Engineer: The target is a pyridoxamine 5'-phosphate oxidase-like protein from Kineococcus: MAVDDDGRPAGTPPEPPSEELLEFLLAALAQATDCVVPRRGLPLPFAVLEQPDGRHLHRFAGEMVRAQETARGWIREQPDVRMACVAWDGYLTLEGVRTDAVFVDGCDDGDGDGYVFVQRYVPAEGSRGPMVALGRPGLVRRSERLFDR

The starting nanobody, numbered sequentially along its chain, is: QVKLEESGGGLVQAGGSLRLSCAASERLSDYDAVAWFRQAPGAEREFVAVIDLYDGETYYADSVKGRFTISRDNAKVTVYLQMNNLKREDTAVYFCAVIRYGLPTRDPSLYDYWGQGTQVTVSS

The two are predicted to dock like this:
């Protein structure tokens, strides 16, 4: 049996996101990807909420780091949130190679962690116009919850 | 859910070689990456190697680079760790693990399913 962080067997793997949360995060990531692929022209970051009356998107203006902080603070103040995420444009370093990427960080109203998914993107070969997705979306880390309910 | 079973461990002299196998109970087509980790007595679990099942790219811990090779069979049901020029510090229980959704990573907390481990002991 594999062992956990304390040298004991890893009896319970980390919980993956629920199917509903996965769909929510990947949909938001697709929206973020559309902002940069094929034409990069991005008013990021944004937040997406699932509440009893549906899904709502809200954009945050300003410097990228501050706008993300504002988004996270704003999410914490929203009522009846079932799922929430923040999307932004940044960079992913994978084994020493830095690549443009859009990110989504989100969680649901359960007890579990948040999750950060990414889609890398690059210019198409021989072109200055279109951006293209590099590879597939992927989970890159777990995160602190965006809200408590 | 996939089950993983490691094999190929044992006792080997320093400088020798072993090949570990990680057999999956089903094809790994729904998984993004497979990694090997190891844990020596009294130590934390340590990343060894990972293969990205999407594009075949491999990544290694500095301590094993050039000596260990991770690979997979064409059927995507078995992942191997070829270990050459073994040293005493390679003594550990070796575990394979898979990620269902994720880029290759050295972070064990992101791996969804783990094998039970196989002991490798390198004697002088």
């Amino acid at each position: 049996m594999a062992v956990d962080d304390d040298g004991r067997p890893a009896g319970t793997p980390p919980e993956p996101p629920s199917e509903e949360l996965l769909e929510f995060l990947l949909a938001a990531l697709a929206q973020a990807t559309d902002c940069v692929v094929p034409r990069r022209g991005l008013p990021l970051p944004f937040a997406v909420l699932e509440q009893p009356d549906g899904r709502h998107l809200h954009r945050f203006a300003g410097e990228m780091v501050r706008a993300q902080e504002t988004a996270r603070g704003w999410i914490r103040e929203q009522p009846d949130v079932r799922m929430a995420c923040v999307a932004w444009d940044g960079y992913l370093t994978l084994e020493g190679v830095r690549t443009d990427a859009v990110f989504v960080d989100g969680c649901d109203d359960g007890d579990g962690d948040g999750y950060v998914f990414v889609q890398r993107y690059v210019p198409a070969e021989g072109s200055r116009g279109p951006m293209v997705a590099l590879g597939r979306p992927g989970l890159v880390r777990r995160s602190e919850r965006l809200f408590d309910r | 859910q996939v089950k993983l079973e490691e094999s190929g461990g044992g006792l080997v002299q320093a400088g020798g070689s072993l090949r570990l196998s990680c057999a999956a109970s089903e094809r790994l087509s729904d998984y993004d990456a497979v990694a090997w980790f190891r844990q020596a007595p009294g130590a934390e679990r340590e990343f060894v190697a990972v293969i990205d099942l999407y594009d075949g790219e491999t990544y290694y811990a500095d301590s094993v680079k050039g000596r260990f090779t991770i690979s997979r069979d064409n059927a995507k049901v078995t992942v191997y760790l070829q270990m050459n020029n073994l040293k005493r510090e390679d003594t550990a229980v070796y575990f394979c693990a898979v990620i269902r959704y994720g880029l290759p990573t050295r972070d064990p907390s992101l791996y969804d399913y783990w094998g039970q481990g196989t002991q490798v002991t390198v004697s002088s």

Analyst: Every structure and outcome here is a computed prediction, and none comes from measurement.

Engineer: The first step is D112N, in the binder's CDR3. What happens?

Analyst: Predicted affinity increases, and this becomes the template, the design that further substitutions build on. Asp112 only grazes target Pro13, Pro14 and Pro16, and Asn112 still grazes the latter two. The pose shifts, bringing binder Tyr101 against target Pro16. A neutral amide may suit this proline-rich stretch better than a carboxylate.

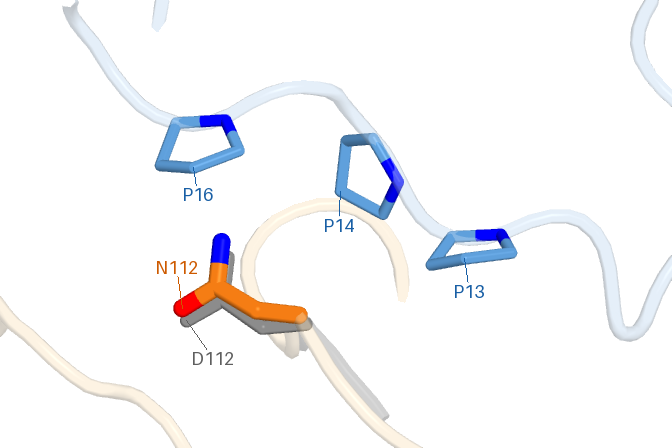
D112N is shown near target Pro13, Pro14 and Pro16, with the old side chain gray, the new one orange and target residues blue. Here and below, any dashes link polar atoms that lie close in one sampled model; the text goes by what most predictions agree on, which may be fewer bonds.

Engineer: What about Y54Q+L110V, in CDR2 and CDR3?

Analyst: The pair ranks better and is kept. Tyr54 lies against target Gly135 and Arg136, while Gln54 retains only Arg136. Val110 keeps leucine's contact with target Arg141 and adds Leu139. Binder Leu103 now meets target Arg136, and binder Asn112 replaces Tyr101 against target Pro16. Neither substitution can be credited alone.

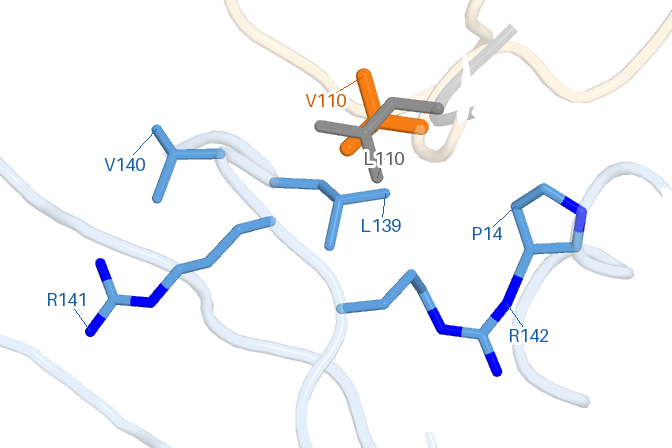
L110V is shown with target Pro14, Leu139, Val140, Arg141 and Arg142.

Engineer: And L103I+Y111R, both in CDR3?

Analyst: That is a large predicted loss, so the template stays. Leu103 rests against target Leu94, Arg136, Gly138 and Val140 and shares a backbone hydrogen bond with Leu139, while binder Tyr111 just brushes target Pro13 and Pro14. The variant cannot be placed reliably. Isoleucine's branching near the backbone might disturb that pairing, but the new arginine could also be responsible.

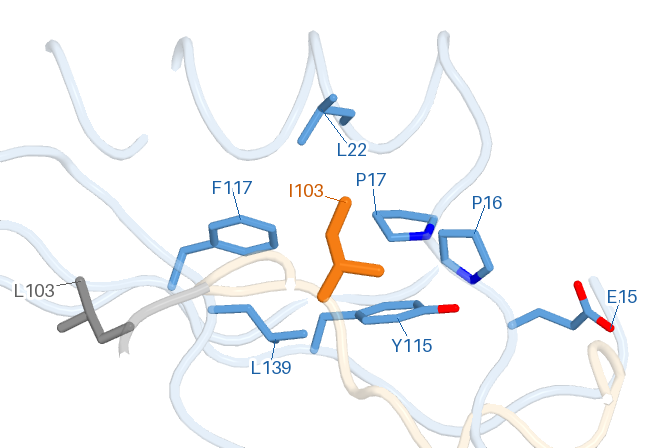
L103I is laid onto the earlier pose, with target residues including Pro16, Leu22, Phe117 and Leu139.

Engineer: How does Q54G+I99L, in CDR2 and CDR3, fare?

Analyst: It brings a large predicted gain and becomes the template. Gly54 gives up glutamine's contact with target Arg136, and binder residue 99 only skims target Leu139 either way. The pose shifts, however. The backbones of binder Asp30 and Tyr31 now hydrogen-bond to target Arg136, and binder Arg45 bonds to the backbone of target Gly7. Binder Asp32 loses its packing and salt bridge with Arg136, and Val110 comes away from target Leu139. A small, flexible glycine may let CDR1 settle around the target arginine, though its effect is not separated from that of Leu99.

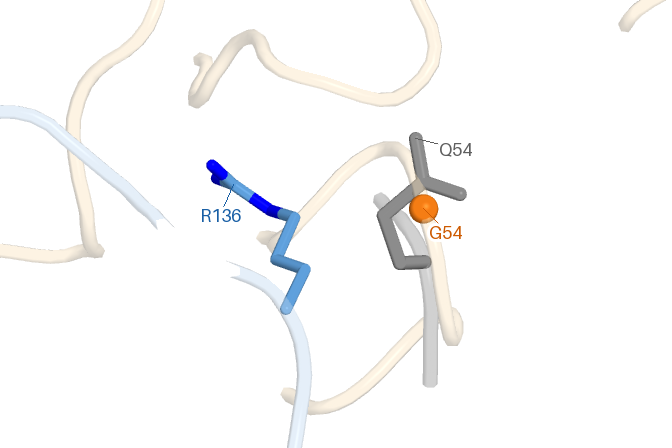
Q54G is shown beside target Arg136.

Engineer: What does N112R do?

Analyst: Predicted binding is much weaker, and asparagine stays. In this template Asn112 hydrogen-bonds to the backbone of target Pro14 and leans on Pro16. Arg112 instead bonds to the backbone of target Pro13 and forms a salt bridge with Glu15. The pose moves, and binder Arg45, Tyr59 and Leu103 lose contacts with target Gly7, Glu95 and Val140, respectively. Accommodating the longer side chain seems to cost more than the salt bridge returns.

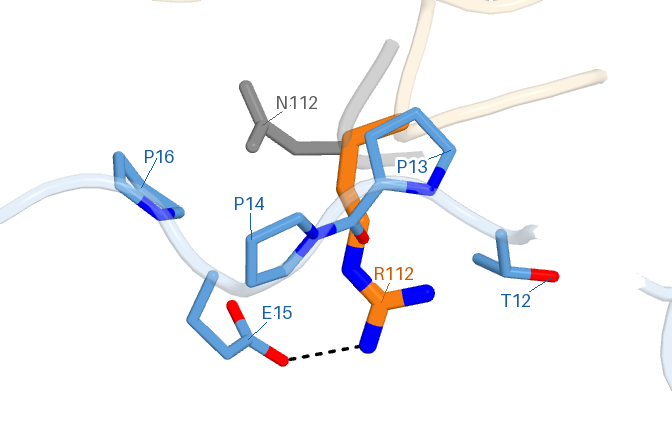
N112R is shown along target Thr12 through Pro16.

Engineer: And R106Q, in CDR3?

Analyst: It ranks about the same, so the template keeps arginine. Arg106 forms a salt bridge with target Glu95, whereas Gln106 lies against that residue and hydrogen-bonds to it through both side chain and backbone. These neutral contacts apparently make up for the lost charge pair.

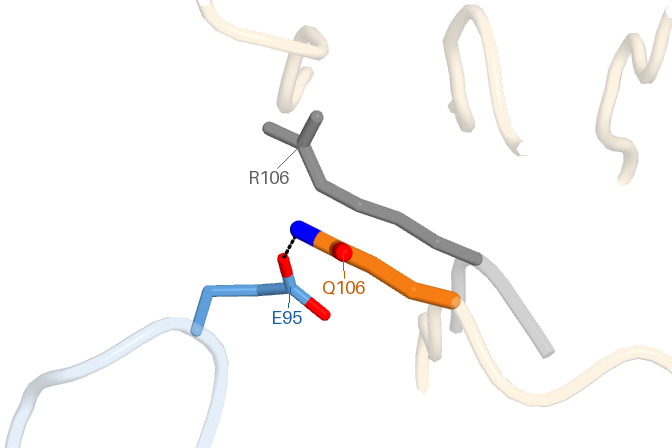
R106Q is shown with target Glu95.

Engineer: What comes of S109G, in the same loop?

Analyst: It is predicted to strengthen binding and is carried forward. Serine and glycine both make only glancing contact with target Pro14, so the contacts do not explain the gain. Glycine might ease a turn in the loop.

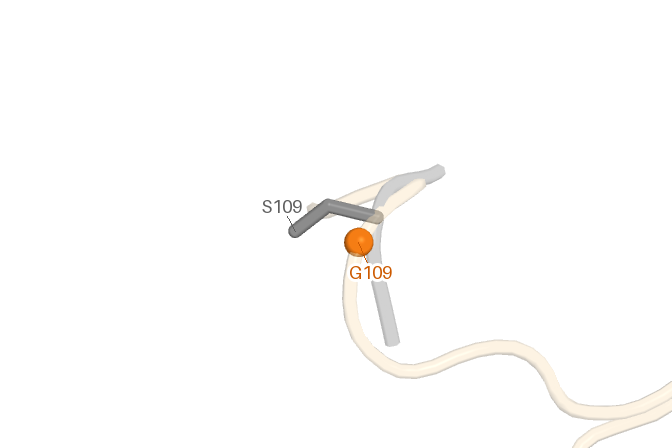
S109G is shown with no target residue close enough to draw.

Engineer: V110L restores the starting residue. How does it rank?

Analyst: It ranks better and joins the template. Val110 hardly reaches target Pro14, Val140 and Arg141, while Leu110 sits against Arg141, probably thanks to its extra length. The earlier gain from Y54Q+L110V therefore need not have come from valine, although the pose has changed since then.

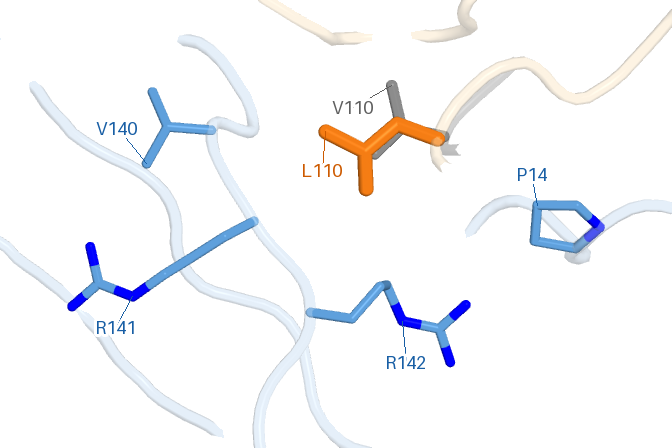
V110L is shown with target Pro14, Val140, Arg141 and Arg142.

Engineer: What about D30L+Y111K, in CDR1 and CDR3?

Analyst: Predicted affinity decreases sharply, and the pair is dropped. Leu30 preserves the backbone hydrogen bond to target Arg136, and Lys111, like tyrosine, only brushes target Pro14. Some contacts appear elsewhere, but binder Tyr101 leaves target Pro17, Leu103 leaves target Arg136, and Asn112 loses its bond to target Pro14. The damage may be indirect, and it cannot be assigned to either substitution.

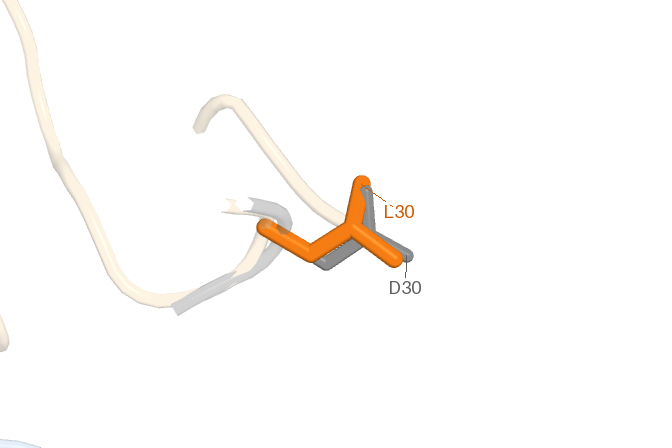
D30L is shown with no target residue near enough to include.

Engineer: What happens with Y101E, in CDR3?

Analyst: It ranks far worse, so tyrosine stays. Tyr101 nestles among target Pro16, Pro17, Leu22 and Phe117, with its backbone hydrogen-bonded to that of Leu139. The glutamate variant has no dependable pose. Putting a charge in place of an aromatic ring probably suits this nonpolar patch poorly.

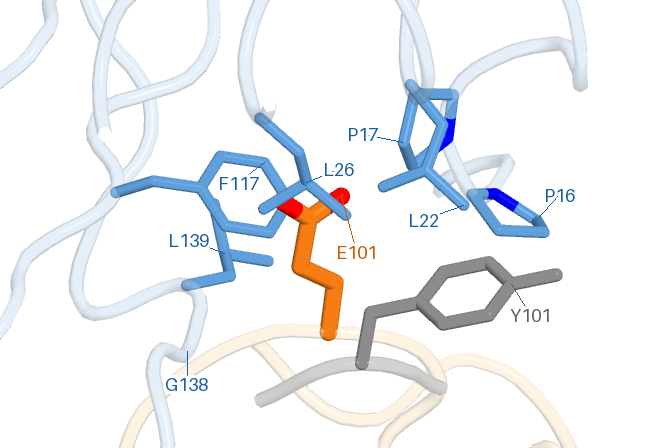
Y101E is laid onto the earlier pose, with target residues including Pro16, Pro17, Leu22, Phe117 and Leu139.

Engineer: And next door, G102D?

Analyst: The predicted loss is large, and the template is unchanged. Gly102 hydrogen-bonds through its backbone to target Arg136, and with aspartate the binder's placement is uncertain. An acid near arginine might look attractive, but this position may lack room for a side chain or need a backbone shape that favors glycine.

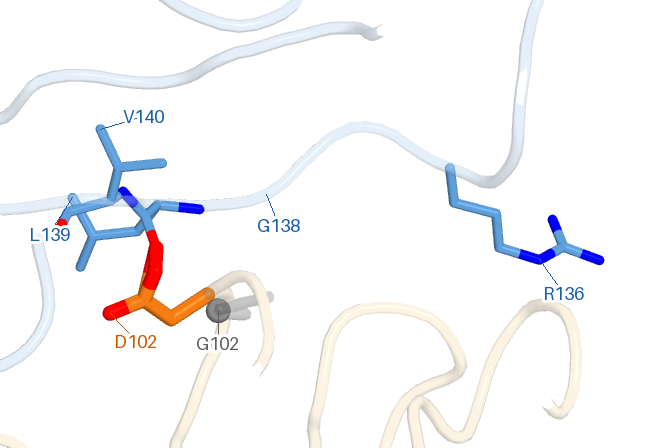
G102D is shown with target Arg136, Gly138, Leu139 and Val140.

Engineer: How about A33Q+L110D, in CDR1 and CDR3?

Analyst: The pair is predicted to weaken binding greatly and is set aside. Ala33 only skims target Arg136, while Leu110 rests on target Arg141. No trustworthy pose emerges, so there is no evidence that Asp110 gains a salt bridge. Lost nonpolar contact, crowding by glutamine, or both could be the cause.

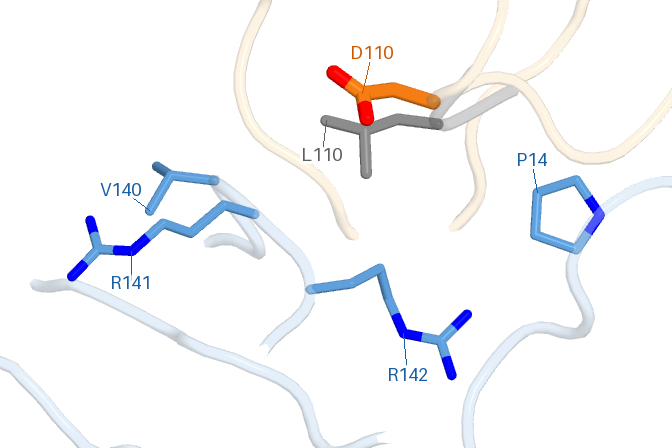
L110D is laid onto the earlier pose beside target Pro14, Val140, Arg141 and Arg142.

Engineer: What does D52W do in CDR2?

Analyst: Predicted binding is weaker, and aspartate stays. Its salt bridge with target Arg136 gives way to tryptophan lying against Gly135 and Arg136. Binder Asp30 picks up a salt bridge to that arginine, but the backbones of binder Asp30, Tyr31 and Asp32 all lose their hydrogen bonds to it. The bulky ring seems to upset a polar network that the new contacts cannot replace.

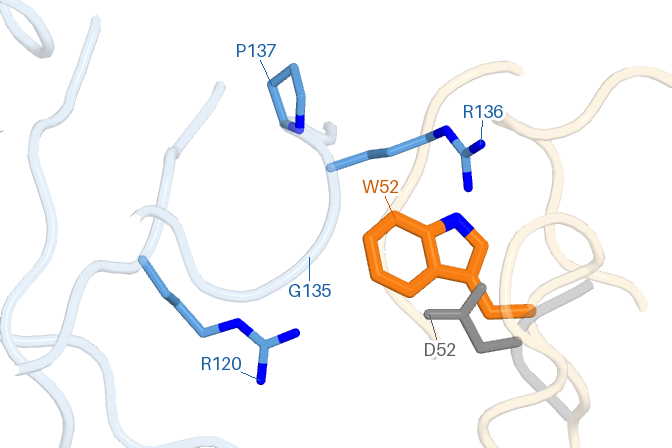
D52W is shown with target Arg120, Gly135, Arg136 and Pro137.

Engineer: And L110Y+Y113H, both in CDR3?

Analyst: This step ranks far worse and is not kept. In the template, Leu110 contacts target Arg141 and Tyr113 just reaches target Pro16. The variant cannot be positioned with confidence. Tyrosine may be too bulky at 110, but histidine's share in the loss is unknown.

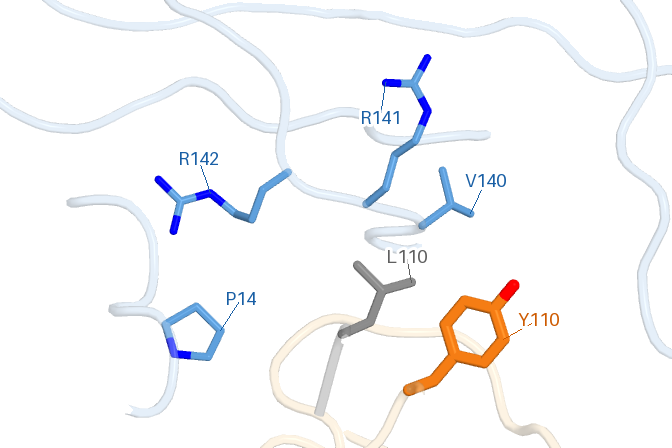
L110Y is shown with target Pro14, Val140, Arg141 and Arg142.

Engineer: What is the effect of L103K?

Analyst: Predicted affinity decreases greatly, so leucine remains. Leu103 lies against target Arg136, Gly138 and Val140 and pairs with the backbone of Leu139. In a shifted pose, Lys103 instead meets target Asp89, Gly90 and Tyr91, forming a salt bridge with Asp89. Binder Tyr31, Asp32 and Gly102 lose their backbone bonds to target Arg136. Lysine appears to find a charged partner at the expense of the central interface.

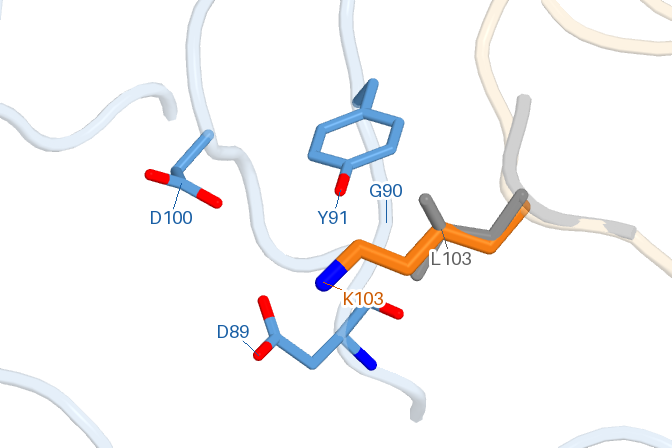
L103K is shown with the old binder laid onto the new pose, near target Asp89, Gly90, Tyr91 and Asp100.

Engineer: How does Y59D, in CDR2, turn out?

Analyst: It gives a large predicted loss and is discarded. Tyr59 rests against target Glu95, whereas Asp59 puts a negative charge beside that acid. Binder Asp32 also loses its backbone bond to target Arg136. Repulsion and the missing ring contact are the likely reasons.

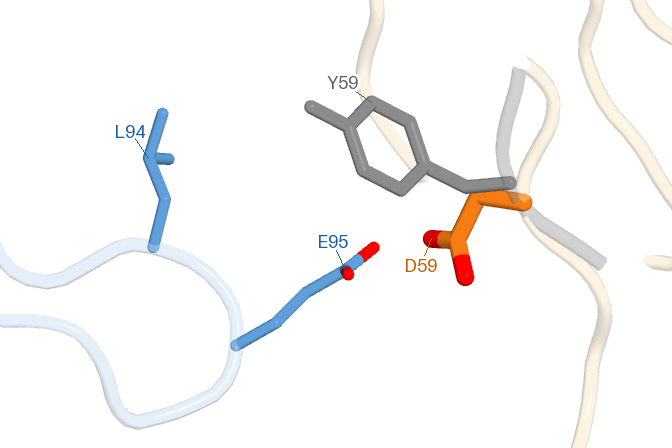
Y59D is shown with target Leu94 and Glu95.

Engineer: And R100Q, in CDR3?

Analyst: Predicted binding is essentially unchanged, and the template stays. Arginine and glutamine both lie against target Pro16, which suggests that this contact does not depend on charge.

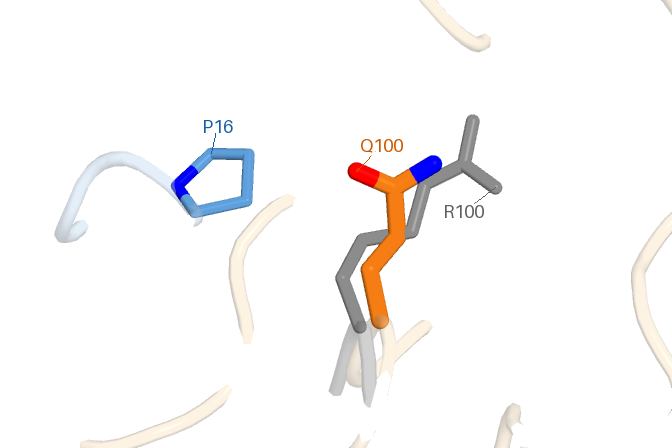
R100Q is shown beside target Pro16.

Engineer: Which design is best overall?

Analyst: It is the template reached with V110L, which differs from the start by Y54G+I99L+S109G+D112N. It ranks far better than the starting nanobody, and its interface is predicted with confidence. Its sequence is: QVKLEESGGGLVQAGGSLRLSCAASERLSDYDAVAWFRQAPGAEREFVAVIDLGDGETYYADSVKGRFTISRDNAKVTVYLQMNNLKREDTAVYFCAVLRYGLPTRDPGLYNYWGQGTQVTVSS

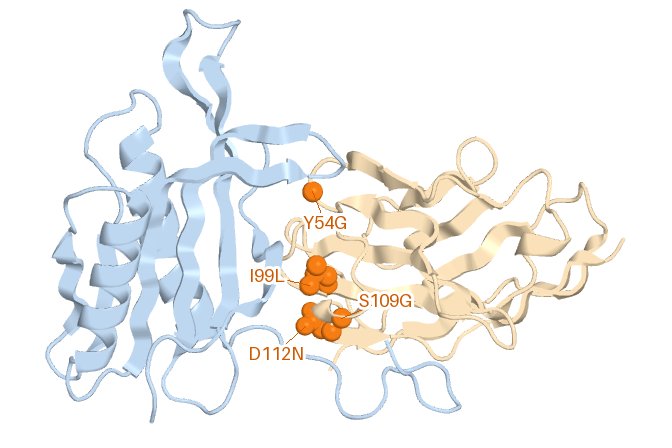
The final complex is shown with the target pale blue, the binder pale orange and the side chains that differ from the start as orange spheres.

Engineer: What does this target want from a binder?

Analyst: The predictions favor a CDR3 core of Tyr101, Gly102 and Leu103. It supplies an aromatic ring for target Pro16, Pro17, Leu22 and Phe117, a glycine beside target Arg136, and a nonpolar side chain against target Gly138 and Val140, with backbone pairing to Leu139. Target Arg136 is best served by binder Asp52 and by backbone hydrogen bonds from CDR1 and Gly102.

Around that core, they favor binder Tyr59 and either arginine or glutamine at 106 facing target Glu95, leucine at 110 against target Arg141, and a short neutral amide at 112 by target Pro14. Glycine is preferred to serine at binder position 109, Gly54 and Leu99 are supported only as a pair, and position 100 accepts arginine or glutamine.

They disfavor acids at binder positions 59, 101 and 102, lysine at 103, arginine at 112 and tryptophan at 52. Positive charge at 111 and aspartate or tyrosine at 110 are suspect, though seen only alongside other substitutions. On this surface, a new salt bridge is predicted to be a poor trade when it displaces existing packing and backbone hydrogen bonds.